Designing a helical binder against a mixed strand surface on a DUF503 protein

The target is a DUF503 domain-containing protein from Eubacteriales. The site poses a mixed problem. Its strands offer a greasy surface built from Val4, Phe6, Ile40, Ile55 and Phe92, but two acids, Asp43 and Glu90, sit among these residues, and Ser38 and Thr93 add polar groups. A binder must cover the greasy part without leaving the charges unanswered.

Target sequence: MCTVGFITIHIPYAQSLKEKRRVVKSVIARTIGKFSVSCIEADYCDLWQKAMIGIGYVSSDQGQADKIENRIRAFYEEFGEFEILDMSFEKFTV

The starting binder is a 66-residue minibinder that meets this surface with its second and third helices.

Starting binder sequence: MSKEEEYEKLLEEIKEILKDLGKDDKFEEVVKQVKEKLGMGLKKVVLMLKVLKAALKNHLEKKKNN

Modelled complex:
């Protein structure tokens, strides 16, 4: 089973694309380090104050996928550097 | 590149990754699931395929390193 998630964030104090990329790179690195998942900037790459974080992972079953999803949701809710605009997760049987 | 072209390219790339995982028989099942999600819009499906590709590629690389 593979899970594909998207988290859309607002970075209210970024004043350049460089500042936005620094925040996004940090978020991506922390996500990978905490969960050992694939993580990329999926959309809004040219916007200073908005990013979509794409998260992908393989799991043994739906129960494991749901546990990982819940941990990811809790992790992102704890960040103070950005506001969460949306979170969505989709599952693929592979 | 159009979103339709990007969609087709991503599916072809996913097909090759599945082949390398020994799961080439699962490709049609993946295509069926992707088509079921087209109601969400082609742009969203393309984004899902990018992330799906990344997840499967990472899984393949973990297997090669073991």
């Amino acid at each position: 089973m593979c899970t594909v998630g998207f988290i859309t964030i607002h970075i209210p104090y970024a004043q350049s694309l460089k500042e936005k990329r620094r925040v996004v790179k940090s978020v991506i690195a922390r996500t990978i380090g905490k969960f050992s998942v694939s993580c990329i900037e999926a959309d809004y790459c040219d916007l200073w104050q908005k990013a979509m974080i794409g998260i992908g992972y393989v799991s043994s079953d739906q129960g494991q996928a749901d546990k990982i999803e819940n941990r990811i949701r809790a992790f992102y809710e704890e960040f103070g550097e950005f506001e969460i605009l949306d979170m969505s997760f989709e599952k693929f049987t592979v | 590149m159009s979103k339709e072209e990007e969609y087709e390219k991503l599916l072809e790339e996913i097909k090759e990754i599945l082949k390398d995982l020994g799961k080439d028989d699962k490709f049609e099942e993946v295509v069926k699931q992707v088509k079921e999600k087209l109601g969400m819009g082609l742009k969203k499906v393309v984004l899902m395929l990018k992330v799906l590709k990344a997840a499967l590629k990472n899984h393949l690389e973990k297997k090669k390193n073991n």

In the starting model, binder Met48 and Val51 cover the greasy centre, while binder Lys37 and Lys43 form salt bridges with target Glu90 and Asp43. Each round below changes the reference, meaning the best design so far. Both the structures and the effects described here are computed from predicted complexes and their interfaces; none has been measured.

Round 1 makes two mutations in helix 3, M48I and K50R. Applied to this binder, the pair is predicted to be neutral for binding the target, so the reference stays as it was. Met48 packs against the target's Val4, Phe6, Glu90 and Phe92; Ile48 keeps only the two Phe contacts. Residue 50 is at the margin in either form. Ile is still greasy, which may be why the smaller contact set costs little.

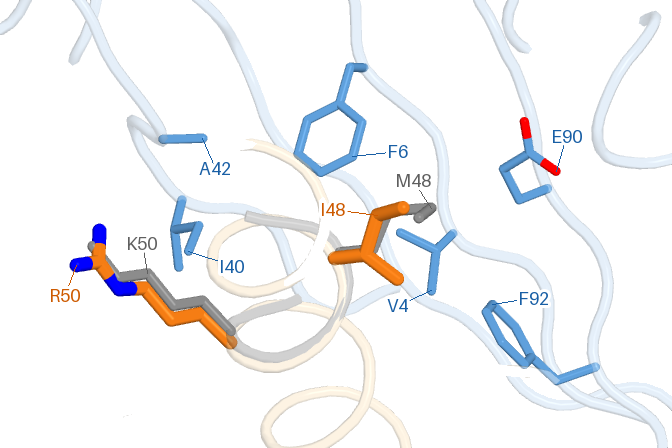
Close-up of M48I and K50R, old side chains gray and new ones orange, with target residues Val4, Phe6, Ile40, Ala42, Glu90 and Phe92 in blue. Each close-up shows one of several predicted models, with close polar atoms joined by dashes; the text follows the consensus of the predictions, so the two can differ.

Round 2 tries M40H, near the end of helix 2. Introducing it into the binder keeps its predicted affinity for the target about level, and the reference is retained. Met40 rests against the target's Glu90, and His40 only grazes it. The contact lies at one acidic residue, away from the greasy centre, so it probably contributes little.

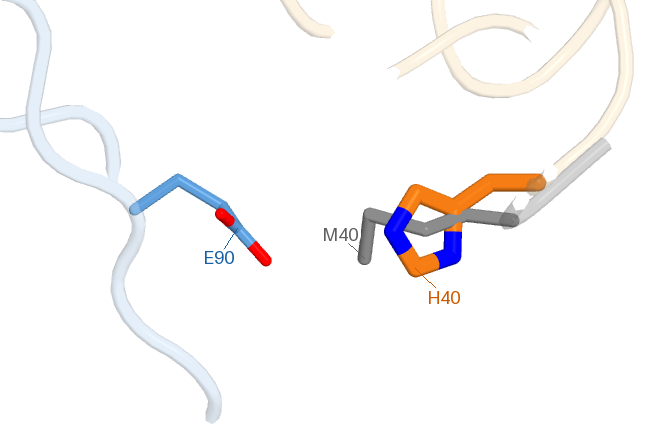
Close-up of M40H beside target Glu90.

Round 3 combines K44Q and A55D, both in helix 3. The predicted outcome is a destabilized complex, and neither mutation is kept. Lys44 packs on the target's Phe6, which Gln44 hardly reaches. Asp55 gains a hydrogen bond to the target's Ser38, but the backbone hydrogen bond from binder Ala54 to that same serine disappears, as does the packing of binder His59 on Val58. The new polar contact may simply not repay those losses. The two mutations cannot be judged separately.

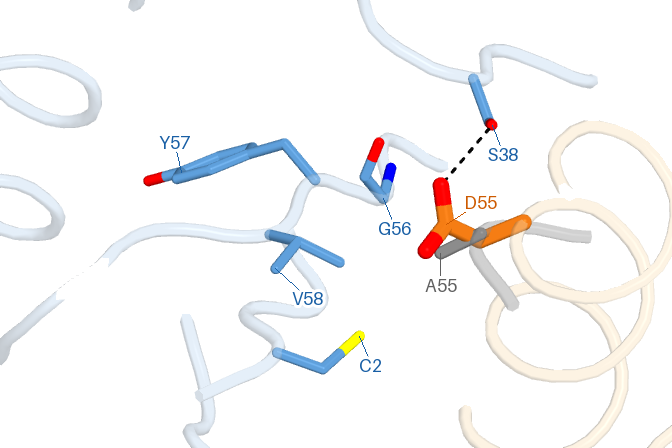
Close-up of A55D with target residues Cys2, Ser38, Gly56, Tyr57 and Val58.

Round 4 is a single mutation, L52M, in helix 3. The L52M variant of the binder is predicted to gain affinity, and it becomes the new reference. Leu52 touches the target's Cys2 and Phe92; Met52 gives up Cys2 and stays on Phe92. Elsewhere, binder Glu29 now packs on Thr93 and binder Ala55 on Tyr57. Met is as greasy as the site requires but longer and more flexible, which may let the neighbouring contacts settle.

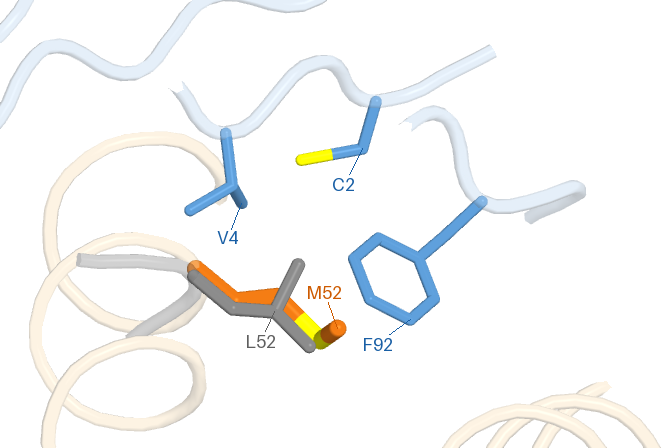
Close-up of L52M with target residues Cys2, Val4 and Phe92.

Round 5 adds V30I in helix 2 and A55Y in helix 3. If we introduce both, what we will see, by prediction, is much looser binding, so the reference is unchanged. Ile30 packs on the target's Val94, and Tyr55 reaches Ser38, Tyr57 and Val58 but leaves Gly56. Binder Lys26 and Glu29 lose their packing, and the Ala54 backbone bond to Ser38 goes too. A likely reason is size: Tyr is far bulkier than the Ala it replaces. Still, the round does not separate the two changes.

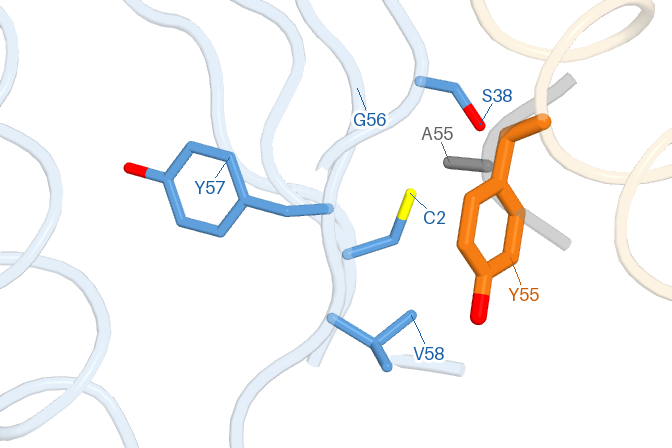
Close-up of A55Y with target residues Cys2, Ser38, Gly56, Tyr57 and Val58.

Round 6 alters two neighbours in helix 3, A54G and A55V. If the binder undergoes both, its complex with the target is expected to form far less readily, and the reference stands. Val55 touches Gly56 and Tyr57 as Ala55 did, and adds Cys2. Meanwhile the backbone bond from residue 54 to Ser38 is lost, along with contacts from binder His59 and Lys62. More contact at one position evidently does not guarantee a better interface. Which mutation does the harm is unresolved.

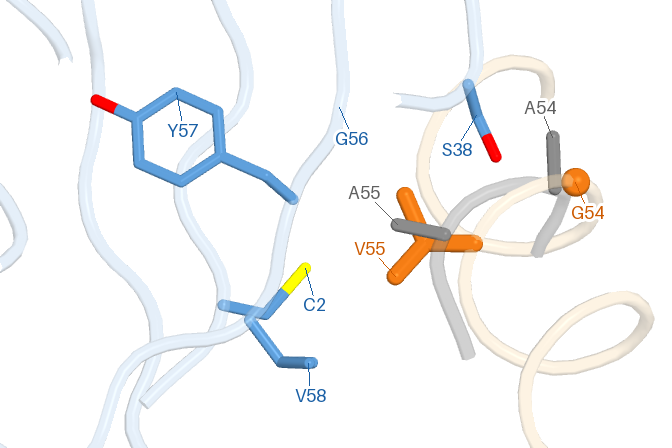
Close-up of A55V and A54G with target residues Cys2, Ser38, Gly56, Tyr57 and Val58.

Round 7 pairs K44D with L47P in helix 3. Applied to this binder, they are predicted to be detrimental to binding the target, and they are dropped. Asp44 has no steady contact, where Lys44 packed on Phe6. Pro47 stays on Phe6 but leaves Asp43, and the salt bridge from binder Lys43 to that acid is lost. Proline generally fits poorly inside a helix, which may contribute, though the shares of the two mutations are unknown.

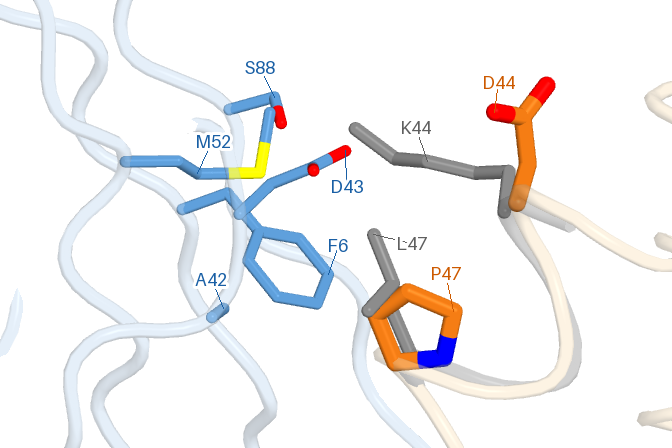
Close-up of L47P and K44D with target residues Phe6, Ala42, Asp43, Met52 and Ser88.

Round 8 brings K37Q in helix 2 and L56V in helix 3. Introducing them into the binder lowers its predicted affinity for the target, so the reference holds. Lys37 makes a salt bridge with the target's Glu90 while packing on Phe92. Gln37 keeps the packing but, being uncharged, cannot keep the salt bridge. Residue 56 is peripheral in both forms. The lost charge pair is the likelier cause, but it was not tested alone.

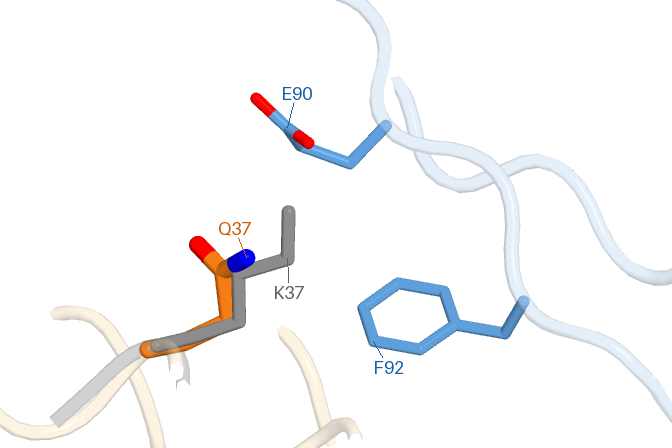
Close-up of K37Q with target residues Glu90 and Phe92.

Round 9 applies Q33A in helix 2 and K62N in helix 3. The predicted outcome leaves the complex with the target about as stable as before, and the reference is not replaced. Gln33 packs on Phe92 and Thr93, and its side chain bonds to the backbone of Thr93; Ala33 retains only Phe92. Asn62 loses the bond that Lys62 made to the backbone of Ser36. Two hydrogen bonds vanish at little predicted cost, perhaps because both lie toward the rim.

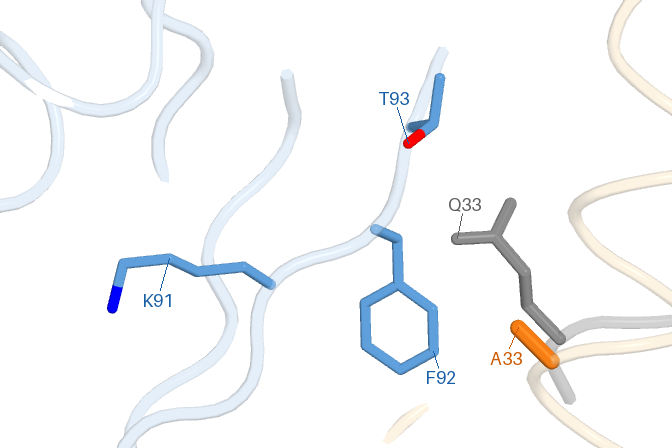
Close-up of Q33A with target residues Lys91, Phe92 and Thr93.

Round 10 returns to position 52 with M52R. This variant of the binder is predicted to lose much of its affinity, and Met52 remains. Arg52 still packs on the target's Phe92, yet binder Glu29 and Gln33 both lose their contacts with Thr93. Here the mutation stands alone, so the loss belongs to it. A positive charge probably suits this greasy spot badly, even though the side chain still touches the ring.

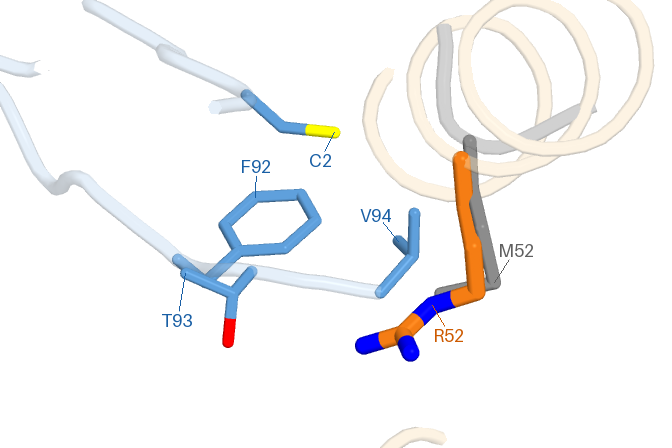
Close-up of M52R, with the old binder laid onto the new pose and target residues Cys2, Phe92, Thr93 and Val94 drawn.

Round 11 tests E29L in helix 2. If we introduce it, what we will see is steady predicted binding, and the reference carries on unchanged. Glu29 and Leu29 both pack on the target's Thr93. The position seems tolerant of either a charged or a greasy side chain.

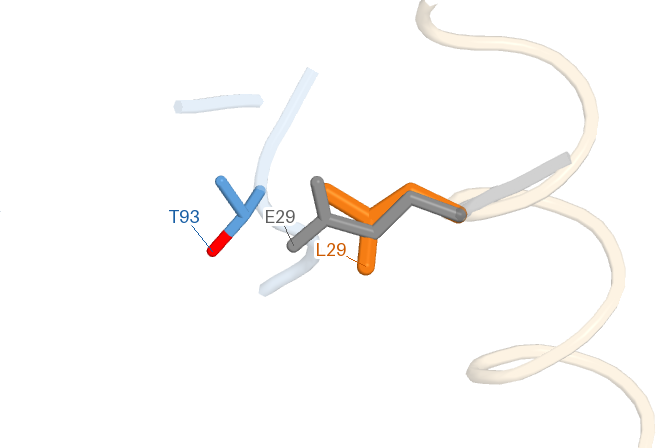
Close-up of E29L beside target Thr93.

Round 12 swaps one positive residue for another, K26R, in helix 2. If the binder undergoes this mutation, its complex with the target is predicted to form about as readily, so nothing is carried forward. Both side chains pack on the target's Val94. Binder Val30 gains that contact as well, while Glu29 leaves Thr93. Since the charge is preserved, a small effect is unsurprising.

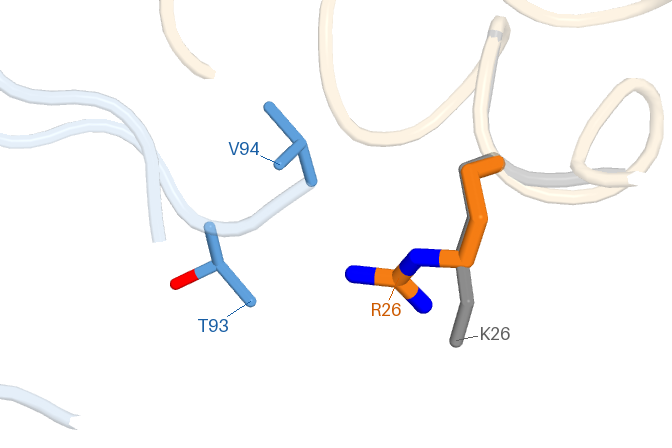
Close-up of K26R with target residues Thr93 and Val94.

Round 13 joins K44R and A54L in helix 3. Applied to this binder, the pair is predicted to be beneficial for binding the target, and both mutations enter the reference. Arg44 keeps the packing on Phe6 and adds a hydrogen bond to the target's Ser88. Leu54 preserves the backbone bond to Ser38 and adds packing on Ile40. Added greasy surface against Ile40 and added polar reach toward Ser88 are both plausible reasons; the credit cannot be divided.

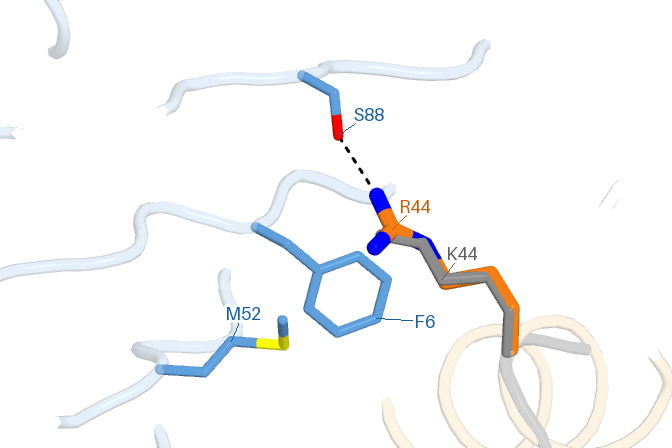
Close-up of K44R with target residues Phe6, Met52 and Ser88.

Round 14 brings back E29L, now with K62D. Introducing the two into the binder keeps its predicted affinity for the target roughly constant, and the reference stays. Leu29 again packs on Thr93, and Asp62 loses the bond to the backbone of Ser36. Binder Leu54 shifts from Ile40 to Ser38, and binder Asn58 gains a bond to Ser38. These gains and losses may roughly cancel.

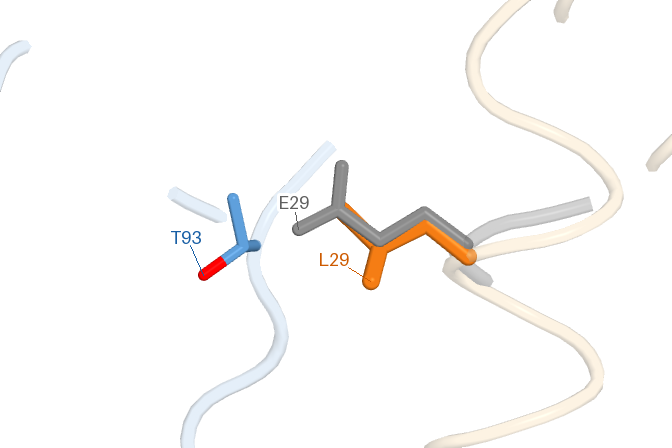
Close-up of E29L beside target Thr93, in the newer reference.

Round 15 makes two conservative changes in helix 3, K50R and K64R. The outcome is a complex predicted to be more stable, and both are carried forward. Arg50 just grazes the target's Ala42, and residue 64 has no steady contact before or after. The contacts do not explain this gain, so it is best held loosely.

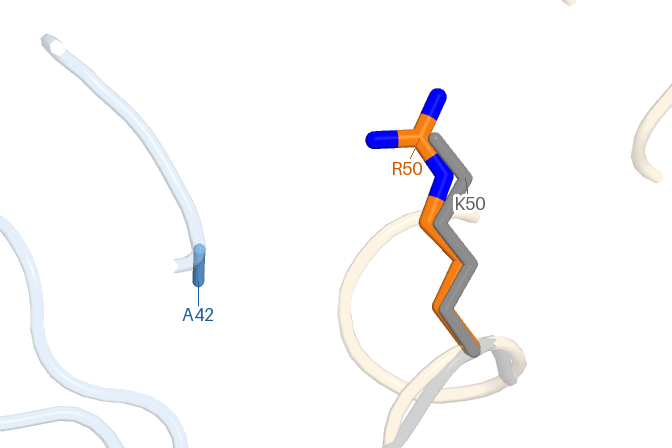
Close-up of K50R beside target Ala42.

Round 16 enlarges a helix 2 residue with V34I. This variant of the binder is predicted to keep its affinity, and Val34 stays in the reference. Val34 only brushes the target's Phe92, while Ile34 packs on it. The extra greasy contact is real in the model but appears to add little.

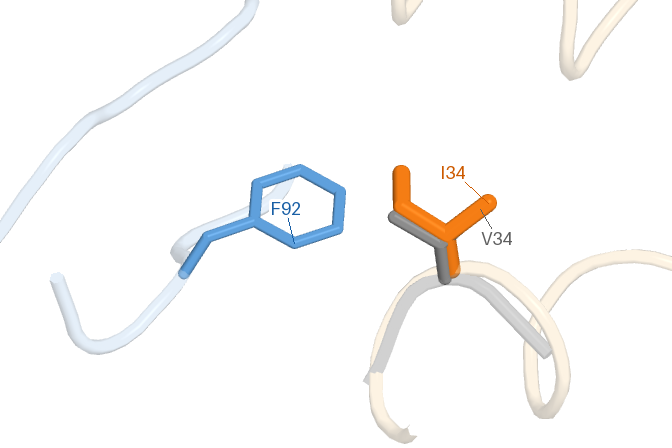
Close-up of V34I beside target Phe92.

Round 17 combines V34E in helix 2 with R44Y in helix 3. If we introduce both, what we will see is much looser predicted binding, and the reference survives. Glu34 packs on Phe92 but places a negative charge close to the target's Glu90, and like charges repel. Tyr44 stays on Phe6 but loses the bond to Ser88. Either change could be responsible.

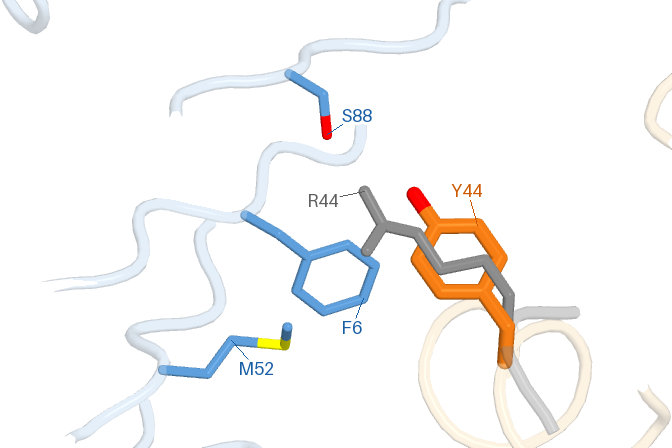
Close-up of R44Y with target residues Phe6, Met52 and Ser88.

The best design overall is therefore the reference from round 15, which carries L52M, K44R, A54L, K50R and K64R. It is predicted to be far better than the starting binder.

Final binder sequence: MSKEEEYEKLLEEIKEILKDLGKDDKFEEVVKQVKEKLGMGLKRVVLMLRVMKLALKNHLEKKRNN

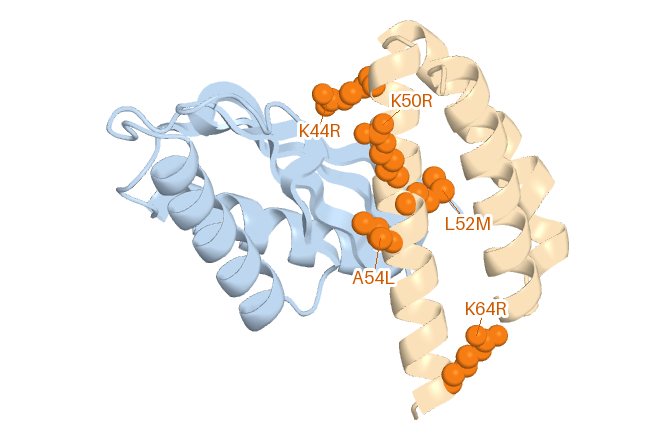
The whole final complex, target in pale blue and binder in pale orange, with the side chains that differ from the start shown as orange spheres.

What does this target want from a binder? The predictions favor a greasy centre on helix 3. Val51 and residue 48 cover the strands, with Met or Ile serviceable at 48. Position 52 wants a greasy, uncharged side chain facing Phe92: Met beats Leu, and Arg is strongly disfavored. Around this centre, positive charge should answer the acids, with Lys37 facing Glu90 and Lys43 facing Asp43. Position 44 seems to want a long, positive side chain, Arg above all, though every change there came with a partner.

Near Ser38, Leu at 54 looks favorable and small Ala at 55 looks safest; Asp, Tyr and Val at 55 all appeared in losing pairs. The rim is forgiving: positions 26, 29, 33, 40 and 62 accept substitutions with little predicted change. The things to avoid are a charge at 52, probably a negative charge near Glu90, and judging a mutation by its new contacts alone.